The target is dihydrofolate reductase from Pseudomonadota: MTRLALIAAVARNGIIGVANRLPWHLPEDMKFFRETTRGQPVIMGRKTWESLPDTFRPLPGRHNIVVSRNPDFRAAGATLVTSLPGALTAAGDADTAYLIGGAELYRQALPLADRLVLTEIDRD

The starting design was an 80-residue minibinder: MDAIDLFLEAHLRHLPPDEYEEARREYKRIAALAGVGAAIALIMRAAPKRPEFEVRRIDEGEEIFTFDEAVELYRKAKNQ

Folding the sequences together gives this model.
């Protein structure tokens, strides 16, 4: 049974939305993110997918799963699903699936999460 | 989106409106004293079903907190 883990960055002022791009701007956090999610599925919403730099879209070496209710949305290199339950099904037999954003998916996932990993970034 | 509001909505929405607003002010005060991660840990400590929890702080070095450590950071910040 695949566990659901939420991984998120939070700025000093409490904003998660700033963090949609953050793993890529702080080398220590990027290393942690990369090591934590290594080889496991990553689940994200459309806006988080679109925020990934070109060189990390899809995130290398991981099954990228994008949740979008738009049936016409296209994410080259990712599995497209329409719901969080669909994403968990698409994660298959993995040990842990990591939800990496955005805020609406975090809201849906919090009651279901087995693990919560927060990075607090001391910036405004 | 404010992380404190996100976690409060997930776990404390059942409170009467005045109690909810008092909790909201208190957890924002905790965030100002001890950091947003500590405030979130304290919110999640009160949740009926707690995930495994880890907070990292990255700025002048890496610090990692469990639930119990986050509570202790808040206690120290209050000068207890």
């Amino acid at each position: 049974m695949t566990r659901l883990a939420l991984i998120a960055a939070v700025a000093r002022n409490g904003i998660i939305g700033v963090a949609n791009r953050l793993p890529w701007h702080l080398p220590e956090d990027m290393k942690f993110f990369r090591e934590t999610t290594r080889g496991q599925p990553v689940i994200m919403g459309r806006k988080t997918w679109e925020s990934l730099p070109d060189t990390f879209r899809p995130l290398p070496g991981r099954h990228n799963i994008v949740v979008s209710r738009n049936p016409d949305f296209r994410a080259a290199g990712a599995t497209l699903v329409t719901s969080l339950p669909g994403a968990l099904t698409a994660a298959g037999d993995a040990d842990t699936a990591y939800l990496i954003g955005g805020a609406e998916l975090y809201r849906q996932a919090l009651p279901l999460a087995d693990r919560l990993v927060l990075t607090e970034i001391d910036r405004d | 989106m404010d992380a404190i509001d996100l976690f409060l909505e997930a776990h404390l929405r059942h409170l009467p409106p005045d109690e909810y607003e008092e909790a909201r002010r208190e957890y924002k005060r905790i965030a100002a004293l001890a950091g947003v991660g500590a405030a979130i840990a304290l919110i999640m400590r009160a949740a009926p079903k707690r995930p495994e929890f880890e907070v990292r702080r990255i700025d002048e070095g890496e610090e990692i907190f469990t639930f119990d450590e986050a509570v202790e950071l808040y206690r120290k910040a209050k000068n207890q």

The site centered on the target strand running from R115 to I121. Binder residues 52 to 58 lay alongside it, paired through backbone hydrogen bonds. The binder's first and third helices covered a neighboring greasy patch formed by the target's V10, I16, L110, L116 and L118, with charged residues such as D29, R107 and E120 around the rim. All structures and binding changes here came from computer predictions, and none were measured.

D59H left predicted affinity about the same. The aspartate, in the loop after the binder's strand, had sat close to the like charge of target D122. Histidine removed that pairing and hydrogen-bonded to D122 and R123, but the better-looking contacts brought no clear gain, and the starting design remained the running best.

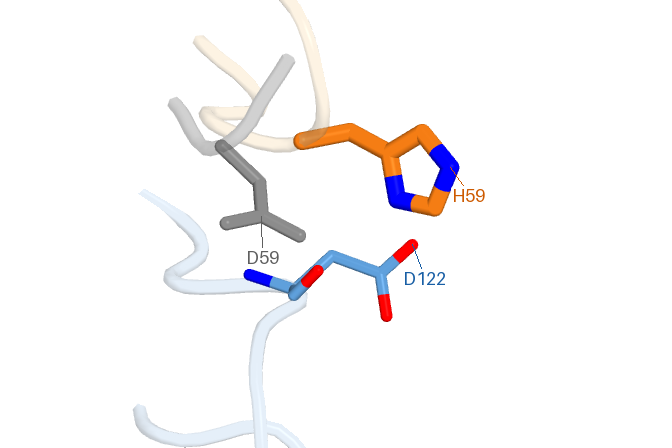
D59H beside target D122, with the old side chain in gray, the new one in orange and target residues in blue. Only one of the repeated predictions is pictured each time, with dashes for its possible hydrogen bonds; the text goes by what most predictions agree on, which may be fewer bonds.

V36P/L42E, both in the third helix, was predicted to boost binding and became the running best. V36 had touched the target's V10 and G14 and made a backbone hydrogen bond to E120. Proline, which has no backbone NH to donate, rested against V10 and E120 instead. Position 42 had no lasting contact with the target in either form. Proline's fit may explain the gain, though the two changes were not tested separately.

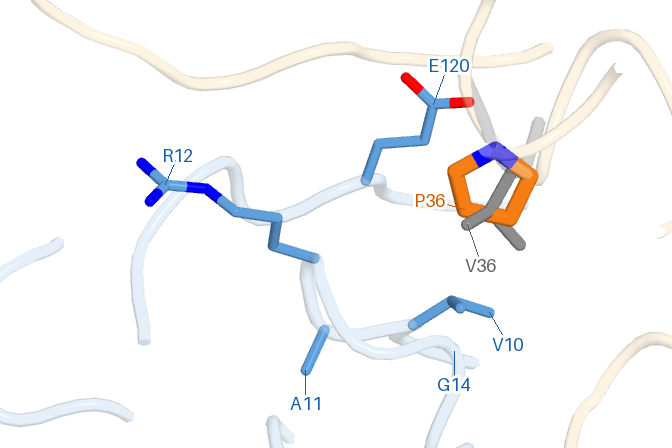
V36P among target residues V10, G14 and E120.

M1Q raised predicted affinity and was carried forward. At the binder's N-terminus, glutamine preserved methionine's backbone hydrogen bond to target I16 and its packing against I16 and A103. Its amide also hydrogen-bonded to target R107, which suggests that this edge of the patch suits a long side chain with a polar tip.

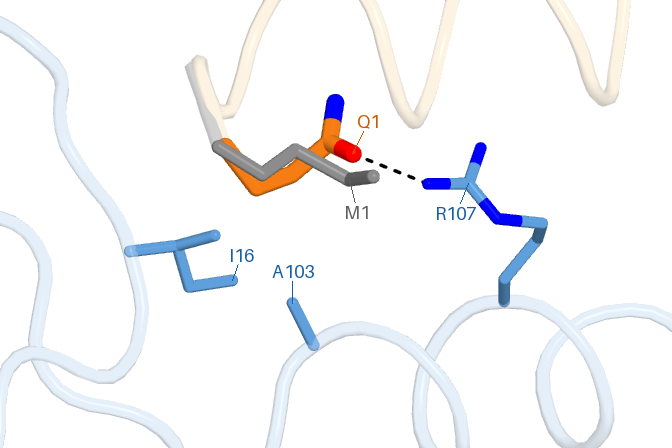
M1Q with target residues I16, A103 and R107.

P51I/F53M was predicted to diminish binding sharply. P51, just before the binder's strand, had nestled against target residues A113 through L116, whereas isoleucine reached only A113 and R115. In the strand itself, F53 had spanned the target's L116 and L118, and methionine lost L118. Either loss of packing could have contributed.

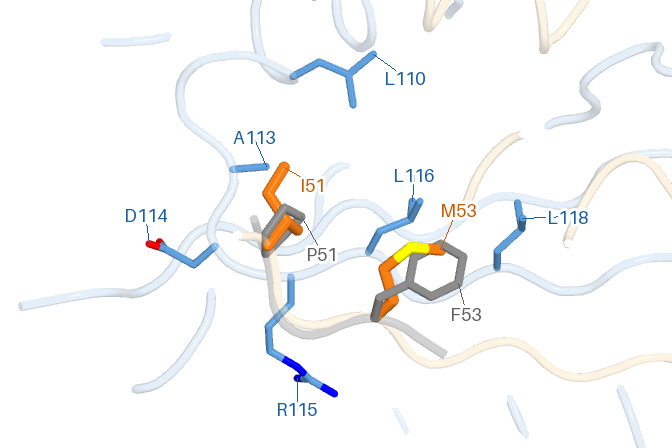
P51I/F53M along target residues A113 to L116 and L118.

With E54I/I58P, predicted affinity was higher, and the pair joined the running best. I54 retained glutamate's backbone hydrogen bonds to target L116 and L118 and its contact with V117. Isoleucine favors strands and is a natural neighbor for valine. P58 still touched target T119 but gave up contact with D29 and a backbone hydrogen bond to E120. Proline may have stiffened the strand's exit, but the contacts alone do not explain the gain.

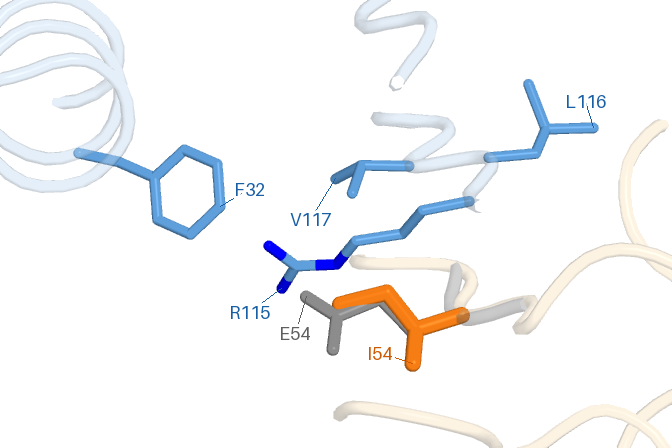
E54I near target residues R115, L116 and V117.

F7L caused a large drop in predicted affinity. From the first helix, phenylalanine had bridged the target's L110 and L116, while leucine reached only L110. Binder Q1 also lost its hydrogen bond to target R107, so the smaller side chain may have unsettled the whole helix.

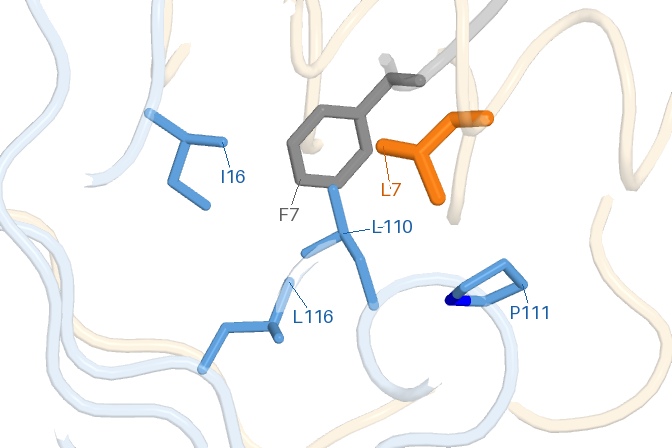
F7L with target residues L110 and L116.

P51I/I54V was predicted to weaken binding. Isoleucine at 51 again failed to reach target L116, and valine at 54 maintained the backbone pairing but no longer touched V117. Both changes shed a hydrophobic contact, so neither can be singled out.

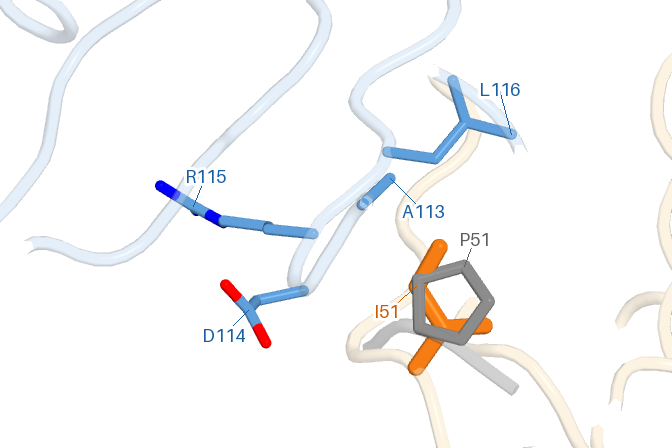
P51I beside target residues A113 to L116.

Predicted affinity fell steeply with M44F. In the running best, this third-helix methionine leaned on target L116. Phenylalanine touched L110 as well, while binder I54 lost contact with target V117. A rigid ring may have crowded a space that a flexible chain filled comfortably.

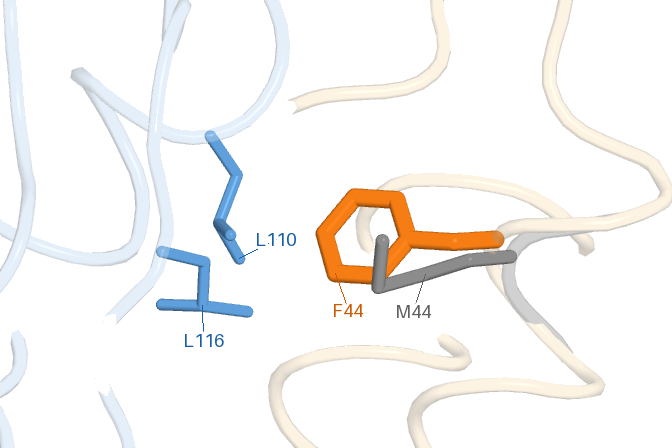
M44F next to target residues L110 and L116.

I40F, a turn earlier in the same helix, also lowered predicted affinity. Isoleucine had packed against target L118. The ring added V10, but binder A3 lost its own contact with that residue, as though the extra bulk had displaced a neighbor.

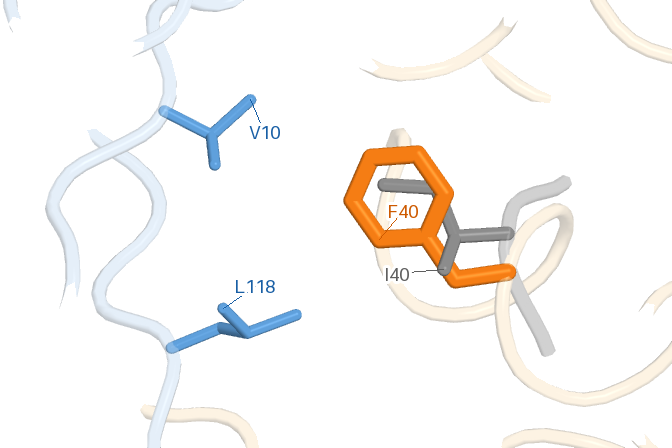
I40F with target residues V10 and L118.

Q1M/M44F was predicted to diminish binding. Restoring methionine at position 1 removed the hydrogen bond to target R107, and F44 this time touched only L116. The drop was smaller than with M44F alone, which the contacts do not account for.

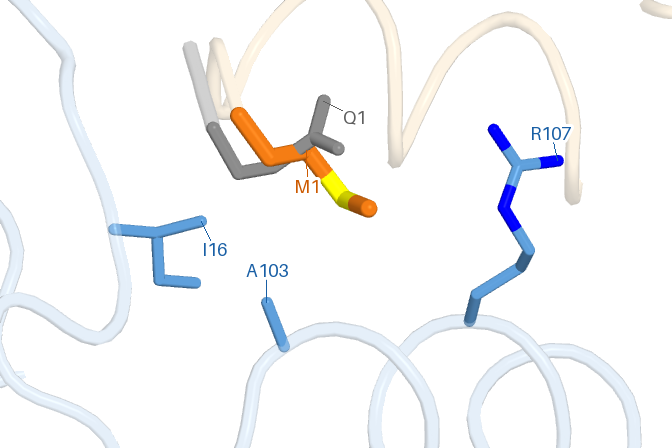
Q1M near target residues I16, A103 and R107.

On its own, F53M gave lower predicted affinity. Methionine held on to target L116 but again lost L118. The broad phenylalanine ring seems better suited to covering both leucines, which project from the same face of the target's strand.

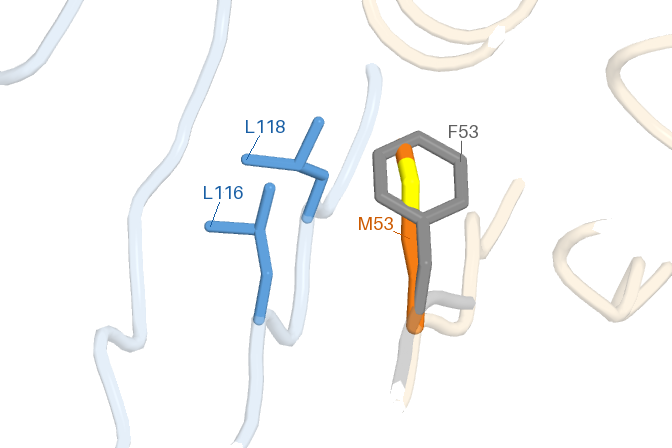
F53M against target residues L116 and L118.

R56Q was predicted to reduce binding. From the binder's strand, arginine had lain against target F32, formed a salt bridge with D29 and hydrogen-bonded to T119. The shorter, neutral glutamine retained the F32 contact and the backbone pairing but lost both polar side-chain interactions, the likely cause of the decline.

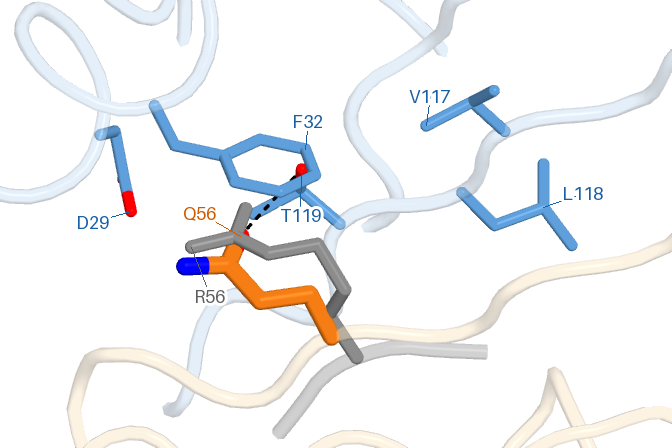
R56Q with target residues D29, F32 and T119.

For A3L/P36L, predicted affinity was much lower. A3, in the first helix, had tucked against the target's V10 and I16 while hydrogen-bonding through its backbone to G14. Leucine retained only the V10 contact, and binder Q1 lost its bond to target R107. L36 regained a backbone hydrogen bond to target E120 but no longer packed against it. Two larger side chains around V10 may have been more than the site could hold.

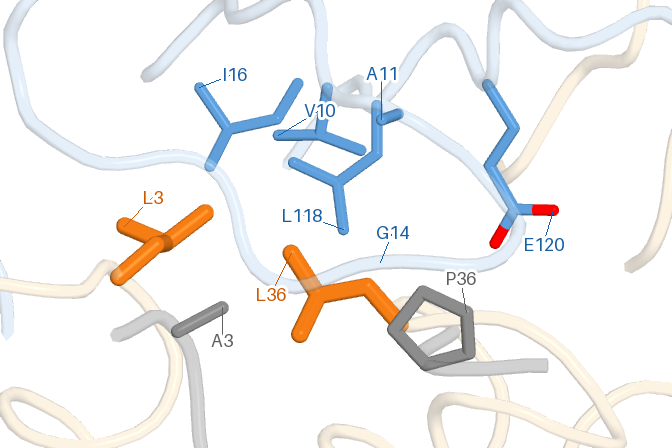
A3L/P36L around target residues V10, G14, I16 and E120.

A3G/R56Y was predicted to diminish binding greatly. Without alanine's methyl group, position 3 no longer packed against target V10 or I16, and binder Q1 came away from I16 and R107. Glycine also tends to loosen helices. Tyrosine at 56 touched the target's F32 and T119 but could not replace the salt bridge to D29.

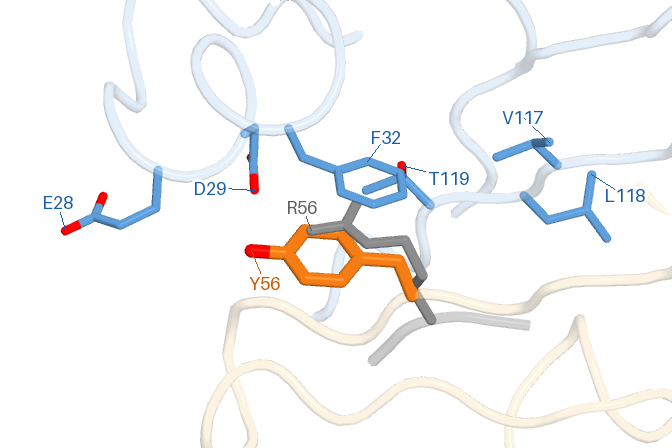
R56Y near target residues D29, F32 and T119.

A3L/R56K brought a steep decline in predicted affinity. This time L3 preserved alanine's contacts, yet binder Q1 again lost its packing on target I16 and its bond to R107. Lysine, despite its positive charge, made neither the salt bridge to target D29 nor the side-chain hydrogen bond to T119. Arginine's reach and forked tip may matter here, although this variant cannot separate that from the effect of L3.

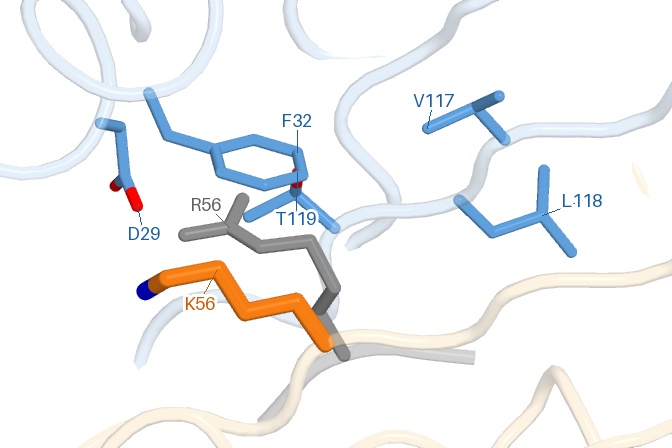
R56K with target residues D29, F32 and T119.

P58E/D59N was predicted to lessen binding. Glutamate restored a backbone hydrogen bond to target E120 and traded proline's T119 contact for I121, but it put a negative charge near E28. Asparagine relieved the like-charge pairing with target D122 while losing all stable contact. Repulsion or a looser loop could have outweighed the restored bond.

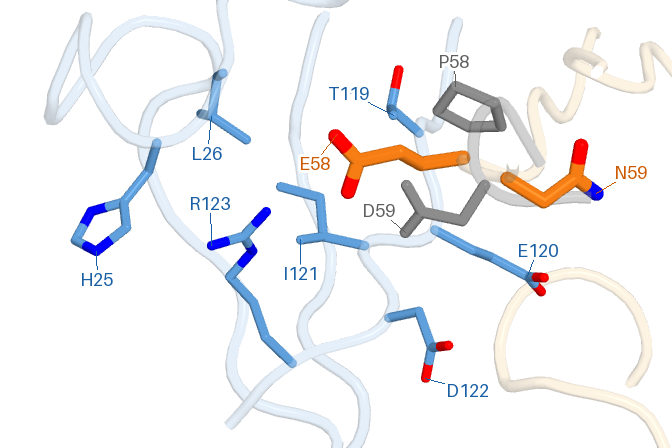
P58E/D59N beside target residues T119 to D122.

G37R made predicted affinity far lower. This third-helix glycine had hydrogen-bonded to target E120 through its backbone. Arginine retained that bond and added a salt bridge to E120, but binder F53 lost contact with target L118. The helix probably sat too close to the target to accommodate such a long side chain.

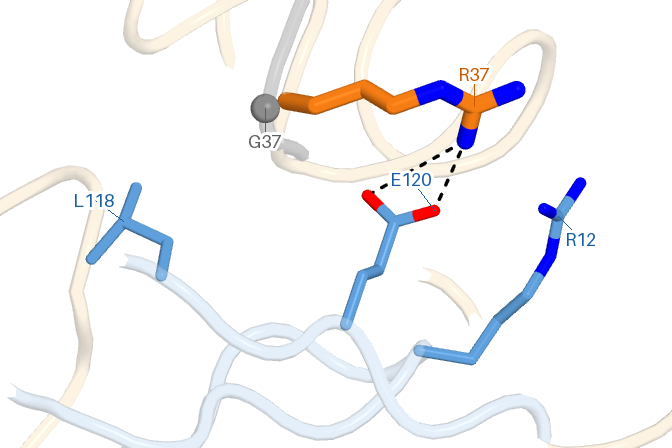
G37R near target residues L118 and E120.

The best design overall carried M1Q/V36P/L42E/E54I/I58P. It had a confidently modelled interface and much higher predicted affinity than the starting design: QDAIDLFLEAHLRHLPPDEYEEARREYKRIAALAGPGAAIAEIMRAAPKRPEFIVRRPDEGEEIFTFDEAVELYRKAKNQ

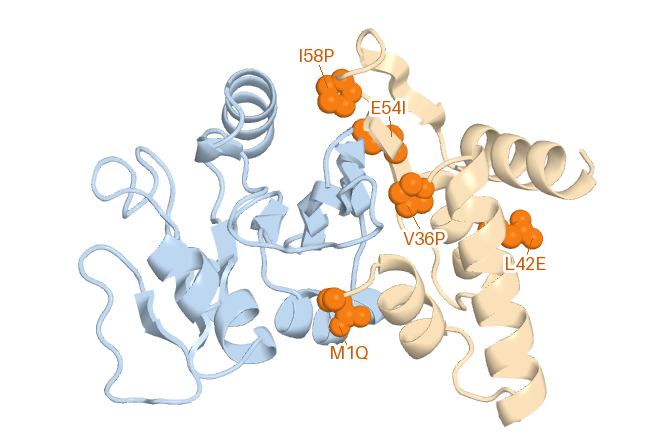
The final complex, with the target in pale blue, the binder in pale orange and the changed side chains as orange spheres.

Against this target, the predictions favored a binder strand paired with the target's D114 to E120, backed by closely fitted hydrophobic side chains. Binder positions 7 and 53 did best with phenylalanine, each bridging two target leucines, while 40 and 44 preferred isoleucine and methionine to a ring. At the rim, the favored residues were arginine at 56, reaching the target's D29 and T119, and glutamine at 1, reaching R107. Alanine at 3, isoleucine at 54 and prolines at 36, 51 and 58 belonged to the best combination, though their support came only from paired changes.

The predictions argued against shrinking F7, replacing F53 or R56, and adding bulk at 37, 40 or 44. They also suggested caution with any change at 3 and with a negative charge at 58. A new contact, even a salt bridge, did not make up for disturbing the packing around it.